Side-chain swaps in a minibinder for Sm protein F

The starting design is a 90-residue minibinder that sits against a strand of eukaryotic Sm protein F, a subunit of the spliceosome's Sm ring.

Target sequence: MSALPLNPKPFLNGLVGKPVLVKLKWGMEYKGYLVSVDGYMNLQLANTEEYMDGALSGNLGEVLIRCNNVLYIRGVEDIDEEGEMRE

Starting binder sequence: SFSEREIQEFADLVAEYAFADPEMQEIMEEARRIAPGGSPIEAKLGSLGNEEFLFFVPDLGSPEVRRKYERIFSEAYEKAFEEVLRRRAQ

Predicted structure:
């Protein structure tokens, strides 16, 4: 495992416009599209869903997530209607 | 390779172990004191298989502090990997 410092801005900029999962230190997860990242690494998401223990707990739309609440972020597969089951 | 479930469990365990560490708690507390509106963030890249996670840790501009959280994450990473393997064996 490399010990090289990672510049977070290129990683985060590569996720702008893409679906992400943001895990907070409080246990909730937010899935949405990354709209912007500011100079303090605060995150703006759109079409944001809140998950608690893997279960959808809310649709929040546009969300600003302060960097101090974030444990980690990762890219996820597209958030589209393919994951919506219709009977 | 590892399933999406195992990847999520791994990332969550790394975060759990790392941020429960008393030295990491002290780093987070000091960052809040110095910059209550937000502190510089240093990234810690973790991975399991082909999945990458960007962990957020305060960057207090100190190589000593950086070495501390690198050690904390290294230990958390090992514990998390061992736990994922243990769960796999069940």
């Amino acid at each position: 495992m490399s010990a090289l410092p990672l510049n977070p801005k290129p990683f985060l900029n590569g996720l702008v416009g893409k679906p992400v999962l943001v895990k907070l230190k409080w246990g909730m997860e937010y899935k949405g599209y990354l709209v912007s990242v500011d100079g303090y690494m605060n995150l703006q998401l759109a079409n944001t869903e809140e998950y608690m223990d893997g279960a959808l707990s809310g649709n929040l739309g546009e969300v600003l997530i302060r960097c101090n609440n974030v444990l980690y972020i990762r890219g996820v597969e597209d958030i589209d209607e393919e994951g919506e089951m219709r009977e | 390779s590892f399933s999406e479930r195992e990847i999520q469990e791994f990332a969550d365990l790394v975060a759990e172990y790392a941020f429960a560490d008393p030295e990491m708690q002290e780093i987070m507390e000091e960052a809040r004191r110095i910059a209550p509106g937000g502190s510089p963030i240093e990234a810690k890249l973790g991975s399991l298989g082909n999945e990458e996670f960007l962990f957020f840790v305060p960057d207090l501009g100190s190589p000593e502090v950086r070495r501390k959280y690198e050690r904390i994450f290294s230990e958390a990473y090992e514990k998390a990997f061992e736990e994922v393997l243990r769960r796999r064996a069940q």

The binder's second strand pairs with the target through backbone hydrogen bonds, from Leu54 to target Ile73 and from Phe56 to target Leu71. Its first helix lies across target Leu71, Tyr72 and Arg74, while its first strand reaches target Pro8, Phe11, Met41 and Cys67.

All structures here are modeled, and every verdict on binding is a prediction drawn from them, not a measurement. Each candidate is compared with the parent, meaning the best design so far.

1. What happens when the second strand takes the swap phenylalanine 56 to proline? Result: it is predicted to be strongly deleterious, and the binder cannot be placed reliably. Phe56 rests among target Met41, Leu43, Cys67, Val70 and Ile73. Proline is much smaller and lacks a backbone NH, so it probably compromises both this packing and the strand pairing.

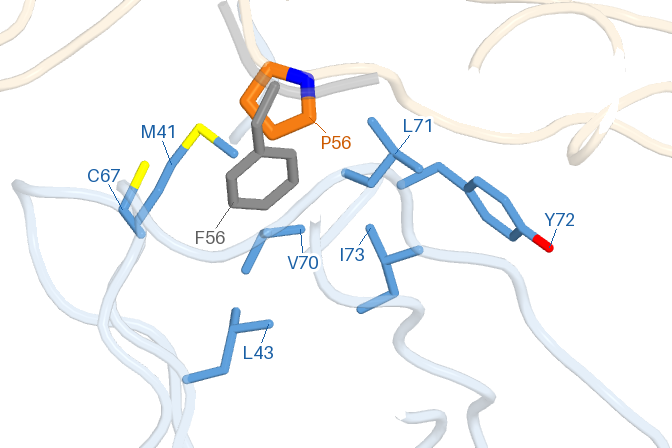
Phenylalanine 56 (gray) to proline (orange), with target residues in blue, including Met41, Cys67, Leu71 and Ile73. These views use one predicted model apiece and draw its polar contacts as dashes; some don't hold up in repeat predictions, and the text doesn't count them.

2. What about phenylalanine 56 to tryptophan? Result: the swap is computed to be highly unfavorable, with no dependable model of the complex. Tryptophan keeps both aromatic character and a normal backbone, so the likely problem is fit: its double ring may be too bulky for the hydrophobic patch that holds Phe56.

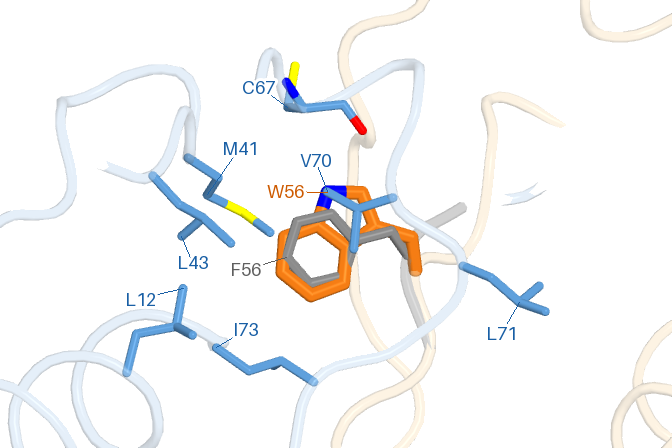
Phenylalanine 56 to tryptophan among target Leu12, Met41, Leu43, Cys67 and Ile73.

3. How does the first strand respond to leucine 45 to proline? Result: this candidate is predicted to be deleterious. Leu45 leans on target Phe11, whereas the proline version has no clear binding position. Proline could both shorten that hydrophobic reach and distort the strand.

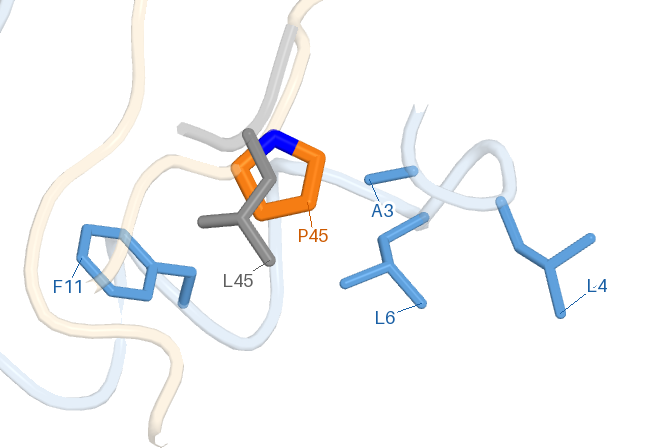
Leucine 45 to proline beside target Ala3, Leu4, Leu6 and Phe11.

4. What does asparagine 50 to glycine do in the loop between the strands? Result: it is computed to be unfavorable, and the binder's placement becomes uncertain. Asn50 has no consistent target partner, so contacts do not explain this. Glycine may make the loop too flexible.

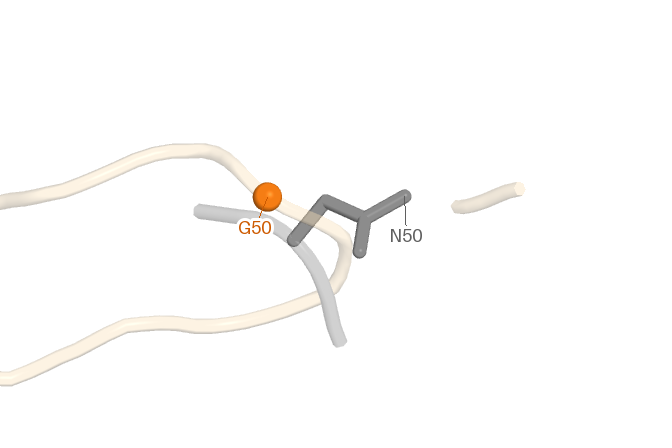
Asparagine 50 to glycine, with no target residue near enough to show.

5. How does lysine 44 to valine fare in the first strand? Result: the swap is predicted to be strongly beneficial, and this candidate becomes the parent. Lys44 only grazes target Met1, but Val44 settles against target Ala3 and Leu4. Binder Ser39 also gains a backbone hydrogen bond to target Asn68. Valine favors strand geometry and offers a compact nonpolar surface, both of which plausibly suit the target's N-terminal segment.

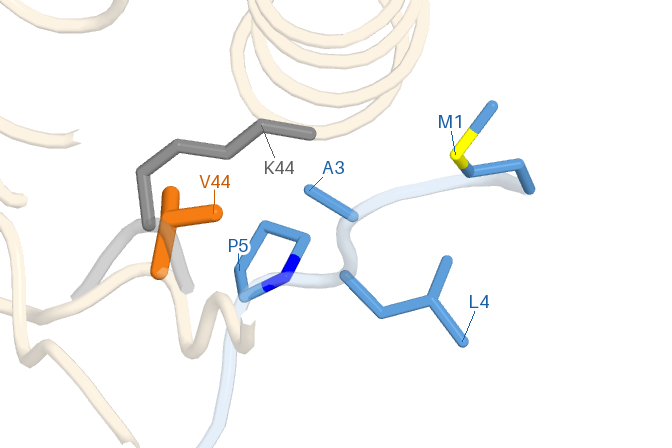
Lysine 44 to valine alongside target Met1, Ala3, Leu4 and Pro5.

6. What follows from pairing methionine 28 to valine with glutamate 78 to isoleucine? Result: the pair is computed to be very unfavorable and yields no trustworthy complex. Met28, in the second helix, just brushes target Lys25, and Glu78, in the third, has no lasting target contact. Beta-branched side chains may unsettle these helices, but neither swap can be blamed alone.

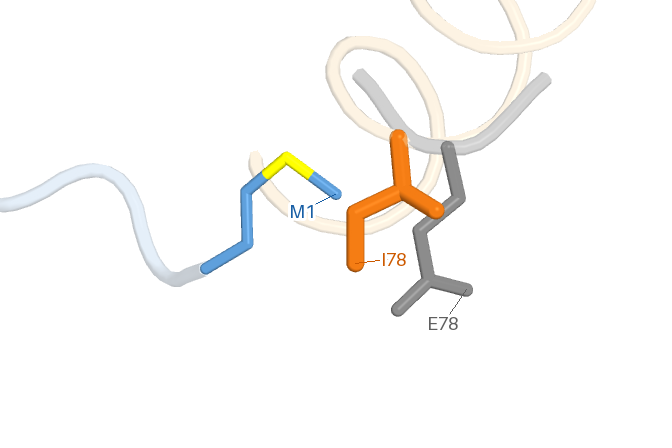
Glutamate 78 to isoleucine near target Met1, with the candidate overlaid on the parent's pose.

7. Does glutamate 70 to glutamine matter in the third helix? Result: it is predicted to be neutral, and the parent stays. Glu70 skims target Ala3, Leu4 and Pro5. Gln70 sits more firmly against Leu4, and binder Ile7 meets target Arg74, without a clear net benefit.

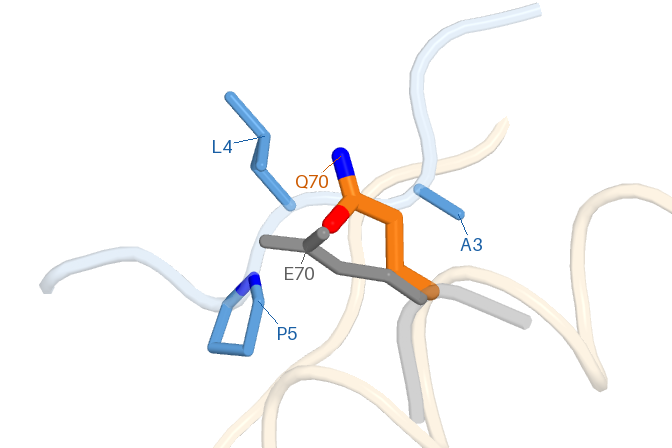
Glutamate 70 to glutamine beside target Ala3, Leu4 and Pro5.

8. What is the effect of leucine 54 to glutamine in the second strand? Result: the change is predicted to be severely deleterious. Leu54 nestles among target Pro8, Phe11, Leu12 and Ile73. Gln54 keeps the backbone bond to Ile73 but loses side-chain packing with Leu12 and Ile73, and binder Ser39 loses its bond to target Asn68. Placing a polar amide in this oily pocket is probably costly.

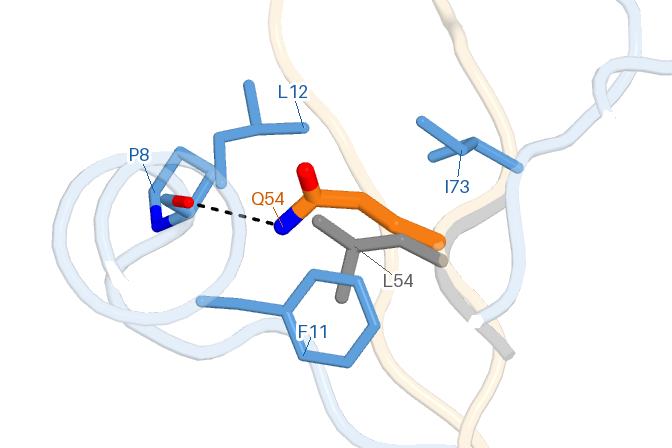
Leucine 54 to glutamine among target Pro8, Phe11, Leu12 and Ile73.

9. What about serine 74 to arginine in the third helix? Result: it is computed to be neutral and is not kept. Binder Ser74 lightly touches target Met1, Ser2 and Ala3, and the arginine only brushes Ala3. This peripheral position seems to have room for a long, charged side chain.

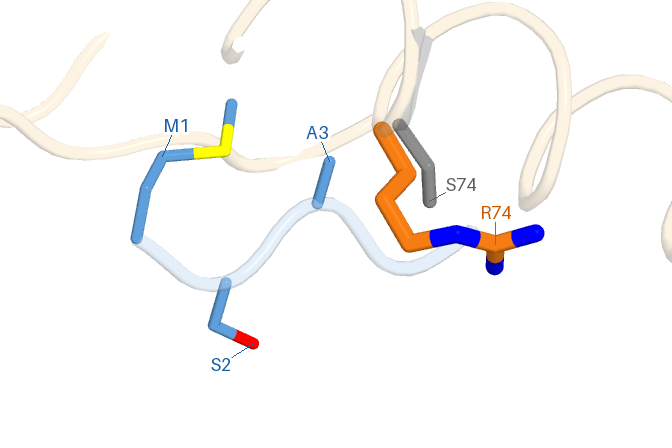
Serine 74 to arginine near target Met1, Ser2 and Ala3.

10. How does the second strand take phenylalanine 53 to glutamine? Result: this swap is computed to be strongly unfavorable, leaving the binding arrangement unresolved. Phe53 lies against target Arg74, whose long side chain offers a packing surface as well as a charge. Glutamine may supply too little nonpolar bulk there.

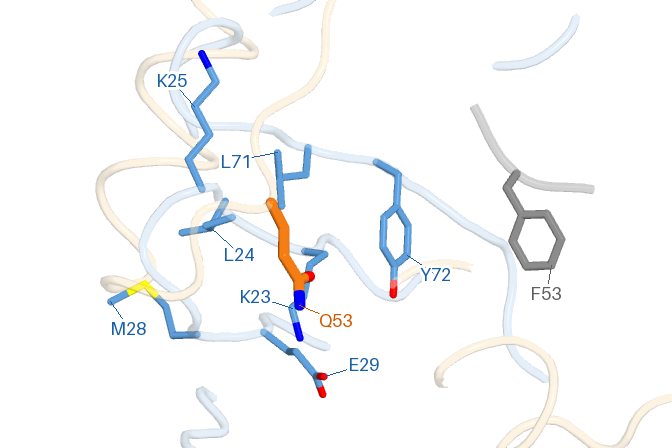
Phenylalanine 53 to glutamine, overlaid on the parent's pose, with target residues including Lys23, Glu29, Leu71 and Tyr72.

11. What comes of the loop swap glycine 37 to tyrosine? Result: the candidate is predicted to be neutral, so glycine stays. Gly37 has marginal contact with target Asn68, and Tyr37 finds no steady partner, although binder Ile7 picks up target Arg74. The added ring appears to contribute little to the interface.

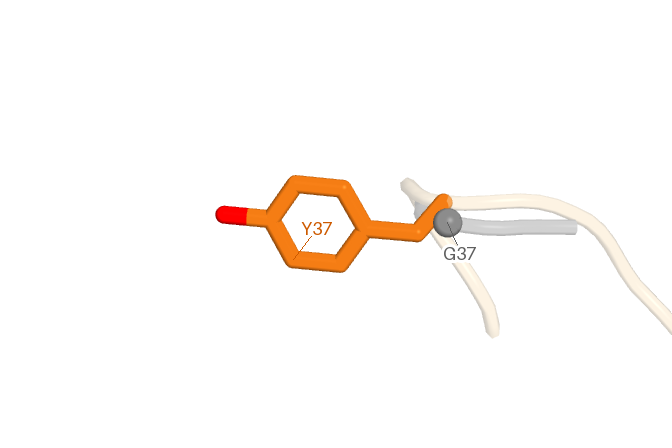
Glycine 37 to tyrosine, with no target residue within drawing range.

12. What does glutamate 42 to tryptophan do in the first strand? Result: it is computed to be favorable and joins Val44 in the new parent. Glu42 scarcely reaches target Met41, while Trp42 lies against target Leu6 and Asn7. Binder Phe10 gains target Met1, binder Phe56 trades target Ile73 for Leu12, and binder Ser39 loses its hydrogen bond. The broad ring probably helps by covering more of the target's N-terminal segment.

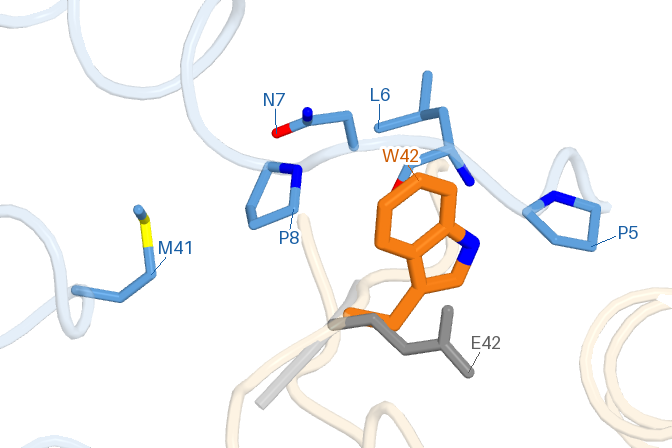
Glutamate 42 to tryptophan beside target Pro5, Leu6, Asn7, Pro8 and Met41.

13. How does isoleucine 7 to lysine play out in the first helix? Result: the swap is predicted to be neutral and is left behind. Ile7 only skims target Arg74, and Lys7 makes no persistent contact. Binder Glu51 gains a salt bridge to Arg74 while binder Phe56 loses target Cys67, changes that may offset each other.

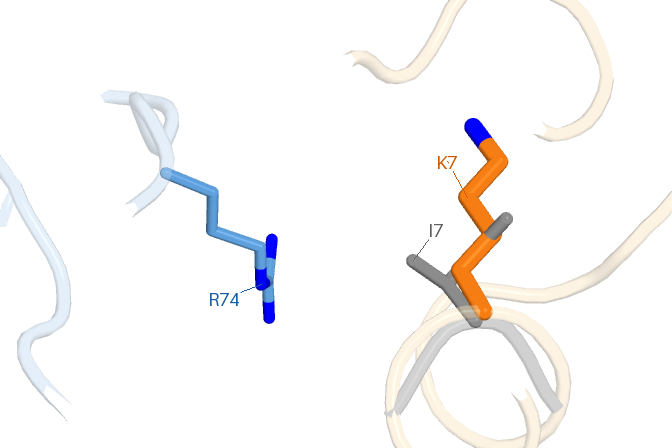
Isoleucine 7 to lysine near target Arg74.

14. What happens with leucine 54 to phenylalanine? Result: it is predicted to be strongly deleterious. Phe54 retains target Phe11 and Ile73, including the backbone bond, but loses Pro8 and Leu12. Nearby contacts rearrange, with binder Leu45 and Glu52 both leaving target Phe11. Together with the glutamine candidate, this suggests that the pocket needs leucine's shape as well as its hydrophobicity.

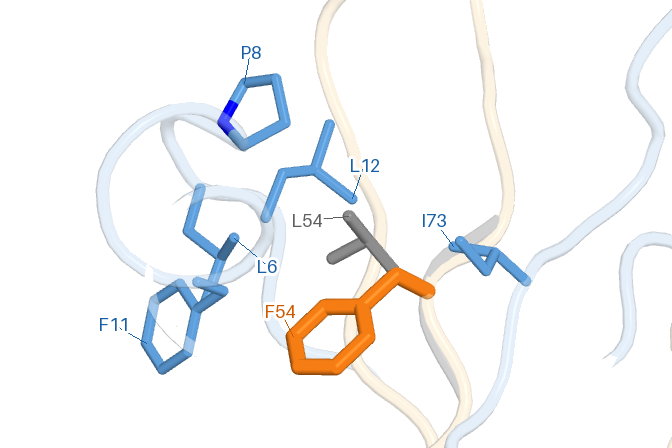
Leucine 54 to phenylalanine among target Leu6, Pro8, Phe11, Leu12 and Ile73.

15. How does tryptophan 42 to threonine compare with the parent? Result: this candidate is computed to be unfavorable. Where Trp42 covers target Leu6 and Asn7, Thr42 makes only glancing contact with Leu6, Pro8 and Met41. Binder Ser39 regains its hydrogen bond, but binder Leu54 loses packing with target Ile73, among other shifts. Threonine suits strands, so the missing ring surface is the likelier cause.

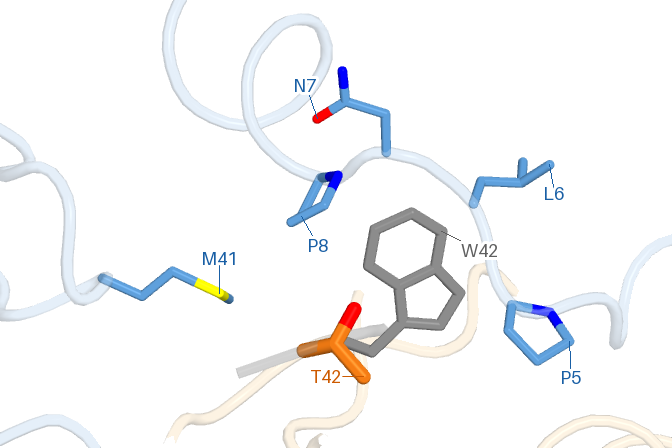
Tryptophan 42 to threonine beside target Leu6, Asn7, Pro8 and Met41.

16. What do valine 44 to tryptophan and phenylalanine 53 to aspartate do together? Result: the combination is predicted to be highly deleterious, and no convincing complex emerges. Tryptophan may crowd the spot where Val44 meets target Ala3. Aspartate could in principle pair with target Arg74, but it removes the ring that rests there. The two effects cannot be separated.

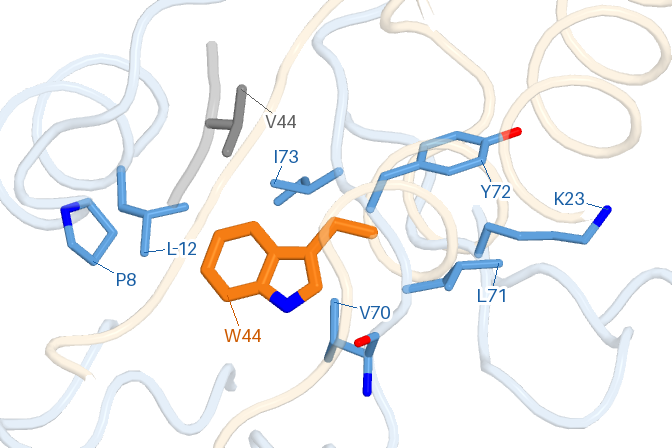
Valine 44 to tryptophan, overlaid on the parent's pose, with target residues including Pro8, Leu12, Tyr72 and Ile73.

17. Does phenylalanine 55 to tyrosine make a difference in the second strand? Result: it is computed to be neutral, and the parent keeps Phe55. Either ring sits against target Tyr72, and the extra hydroxyl makes no new target bond.

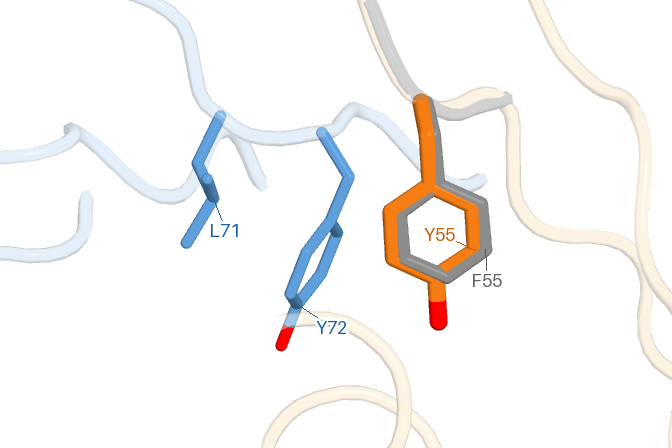
Phenylalanine 55 to tyrosine next to target Leu71 and Tyr72.

18. What about phenylalanine 53 to isoleucine combined with tyrosine 77 to glutamate? Result: the pair is predicted to be beneficial, and both swaps are kept. Ile53 preserves the contact with target Arg74 and adds Tyr72. In the third helix, Glu77 holds on to target Met1 but gives up Ser2. Binder Ser74 gains a hydrogen bond to the backbone of target Ala3, while binder Phe56 loses target Cys67. A nonpolar, strand-favoring isoleucine plausibly suits position 53, though neither swap can be credited alone.

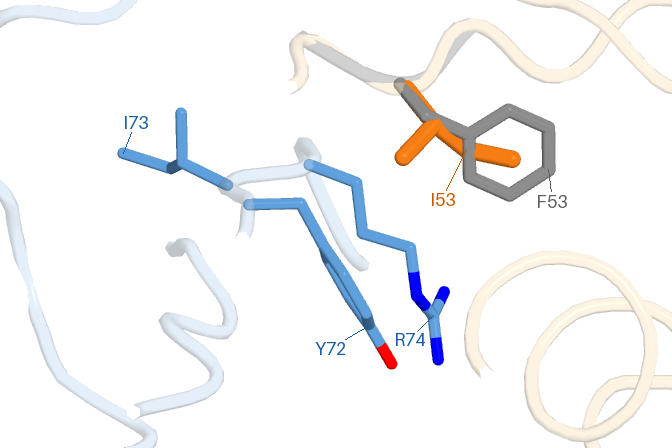
Phenylalanine 53 to isoleucine beside target Tyr72, Ile73 and Arg74.

The best design in the series carries lysine 44 to valine, glutamate 42 to tryptophan, phenylalanine 53 to isoleucine and tyrosine 77 to glutamate. Its interface is confidently modeled and is computed to be far more favorable than the starting one.

Final binder sequence: SFSEREIQEFADLVAEYAFADPEMQEIMEEARRIAPGGSPIWAVLGSLGNEEILFFVPDLGSPEVRRKYERIFSEAEEKAFEEVLRRRAQ

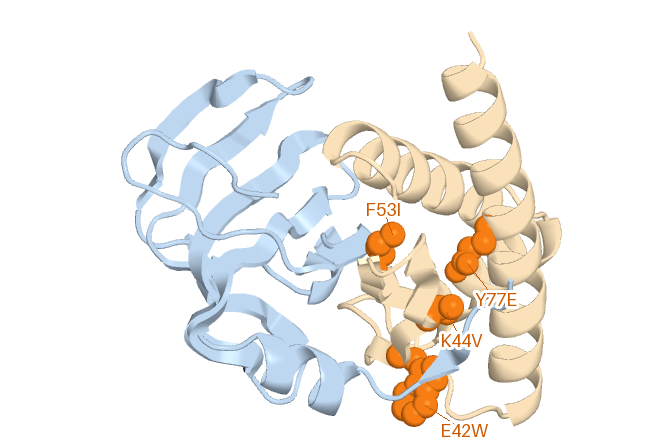
The whole final complex, with the target in pale blue, the binder in pale orange and the side chains that differ from the start as orange spheres.

What does this target want from a binder? The predictions favor backbone pairing backed by well-fitted hydrophobic side chains. In the final model, binder Leu54 and Phe56 pair with target Ile73 and Leu71, while binder Ala43 and Leu45 pair with target Leu6 and Leu4. The first helix adds salt bridges from Glu4 to target Arg74 and from Asp12 to target Lys23, though no candidate tests them.

On the binder's second strand, the predictions favor leucine at 54, phenylalanine at 56 and a nonpolar residue at 53, with phenylalanine or tyrosine accepted at 55. On the first strand, they favor a broad ring at 42 and a compact hydrophobic residue at 44, both facing the target's N-terminal segment. The swaps tried at binder positions 7, 37, 70 and 74 matter little. The models argue against proline in either strand, glycine at 50, polar replacements at 53 or 54, and larger rings at 54 or 56.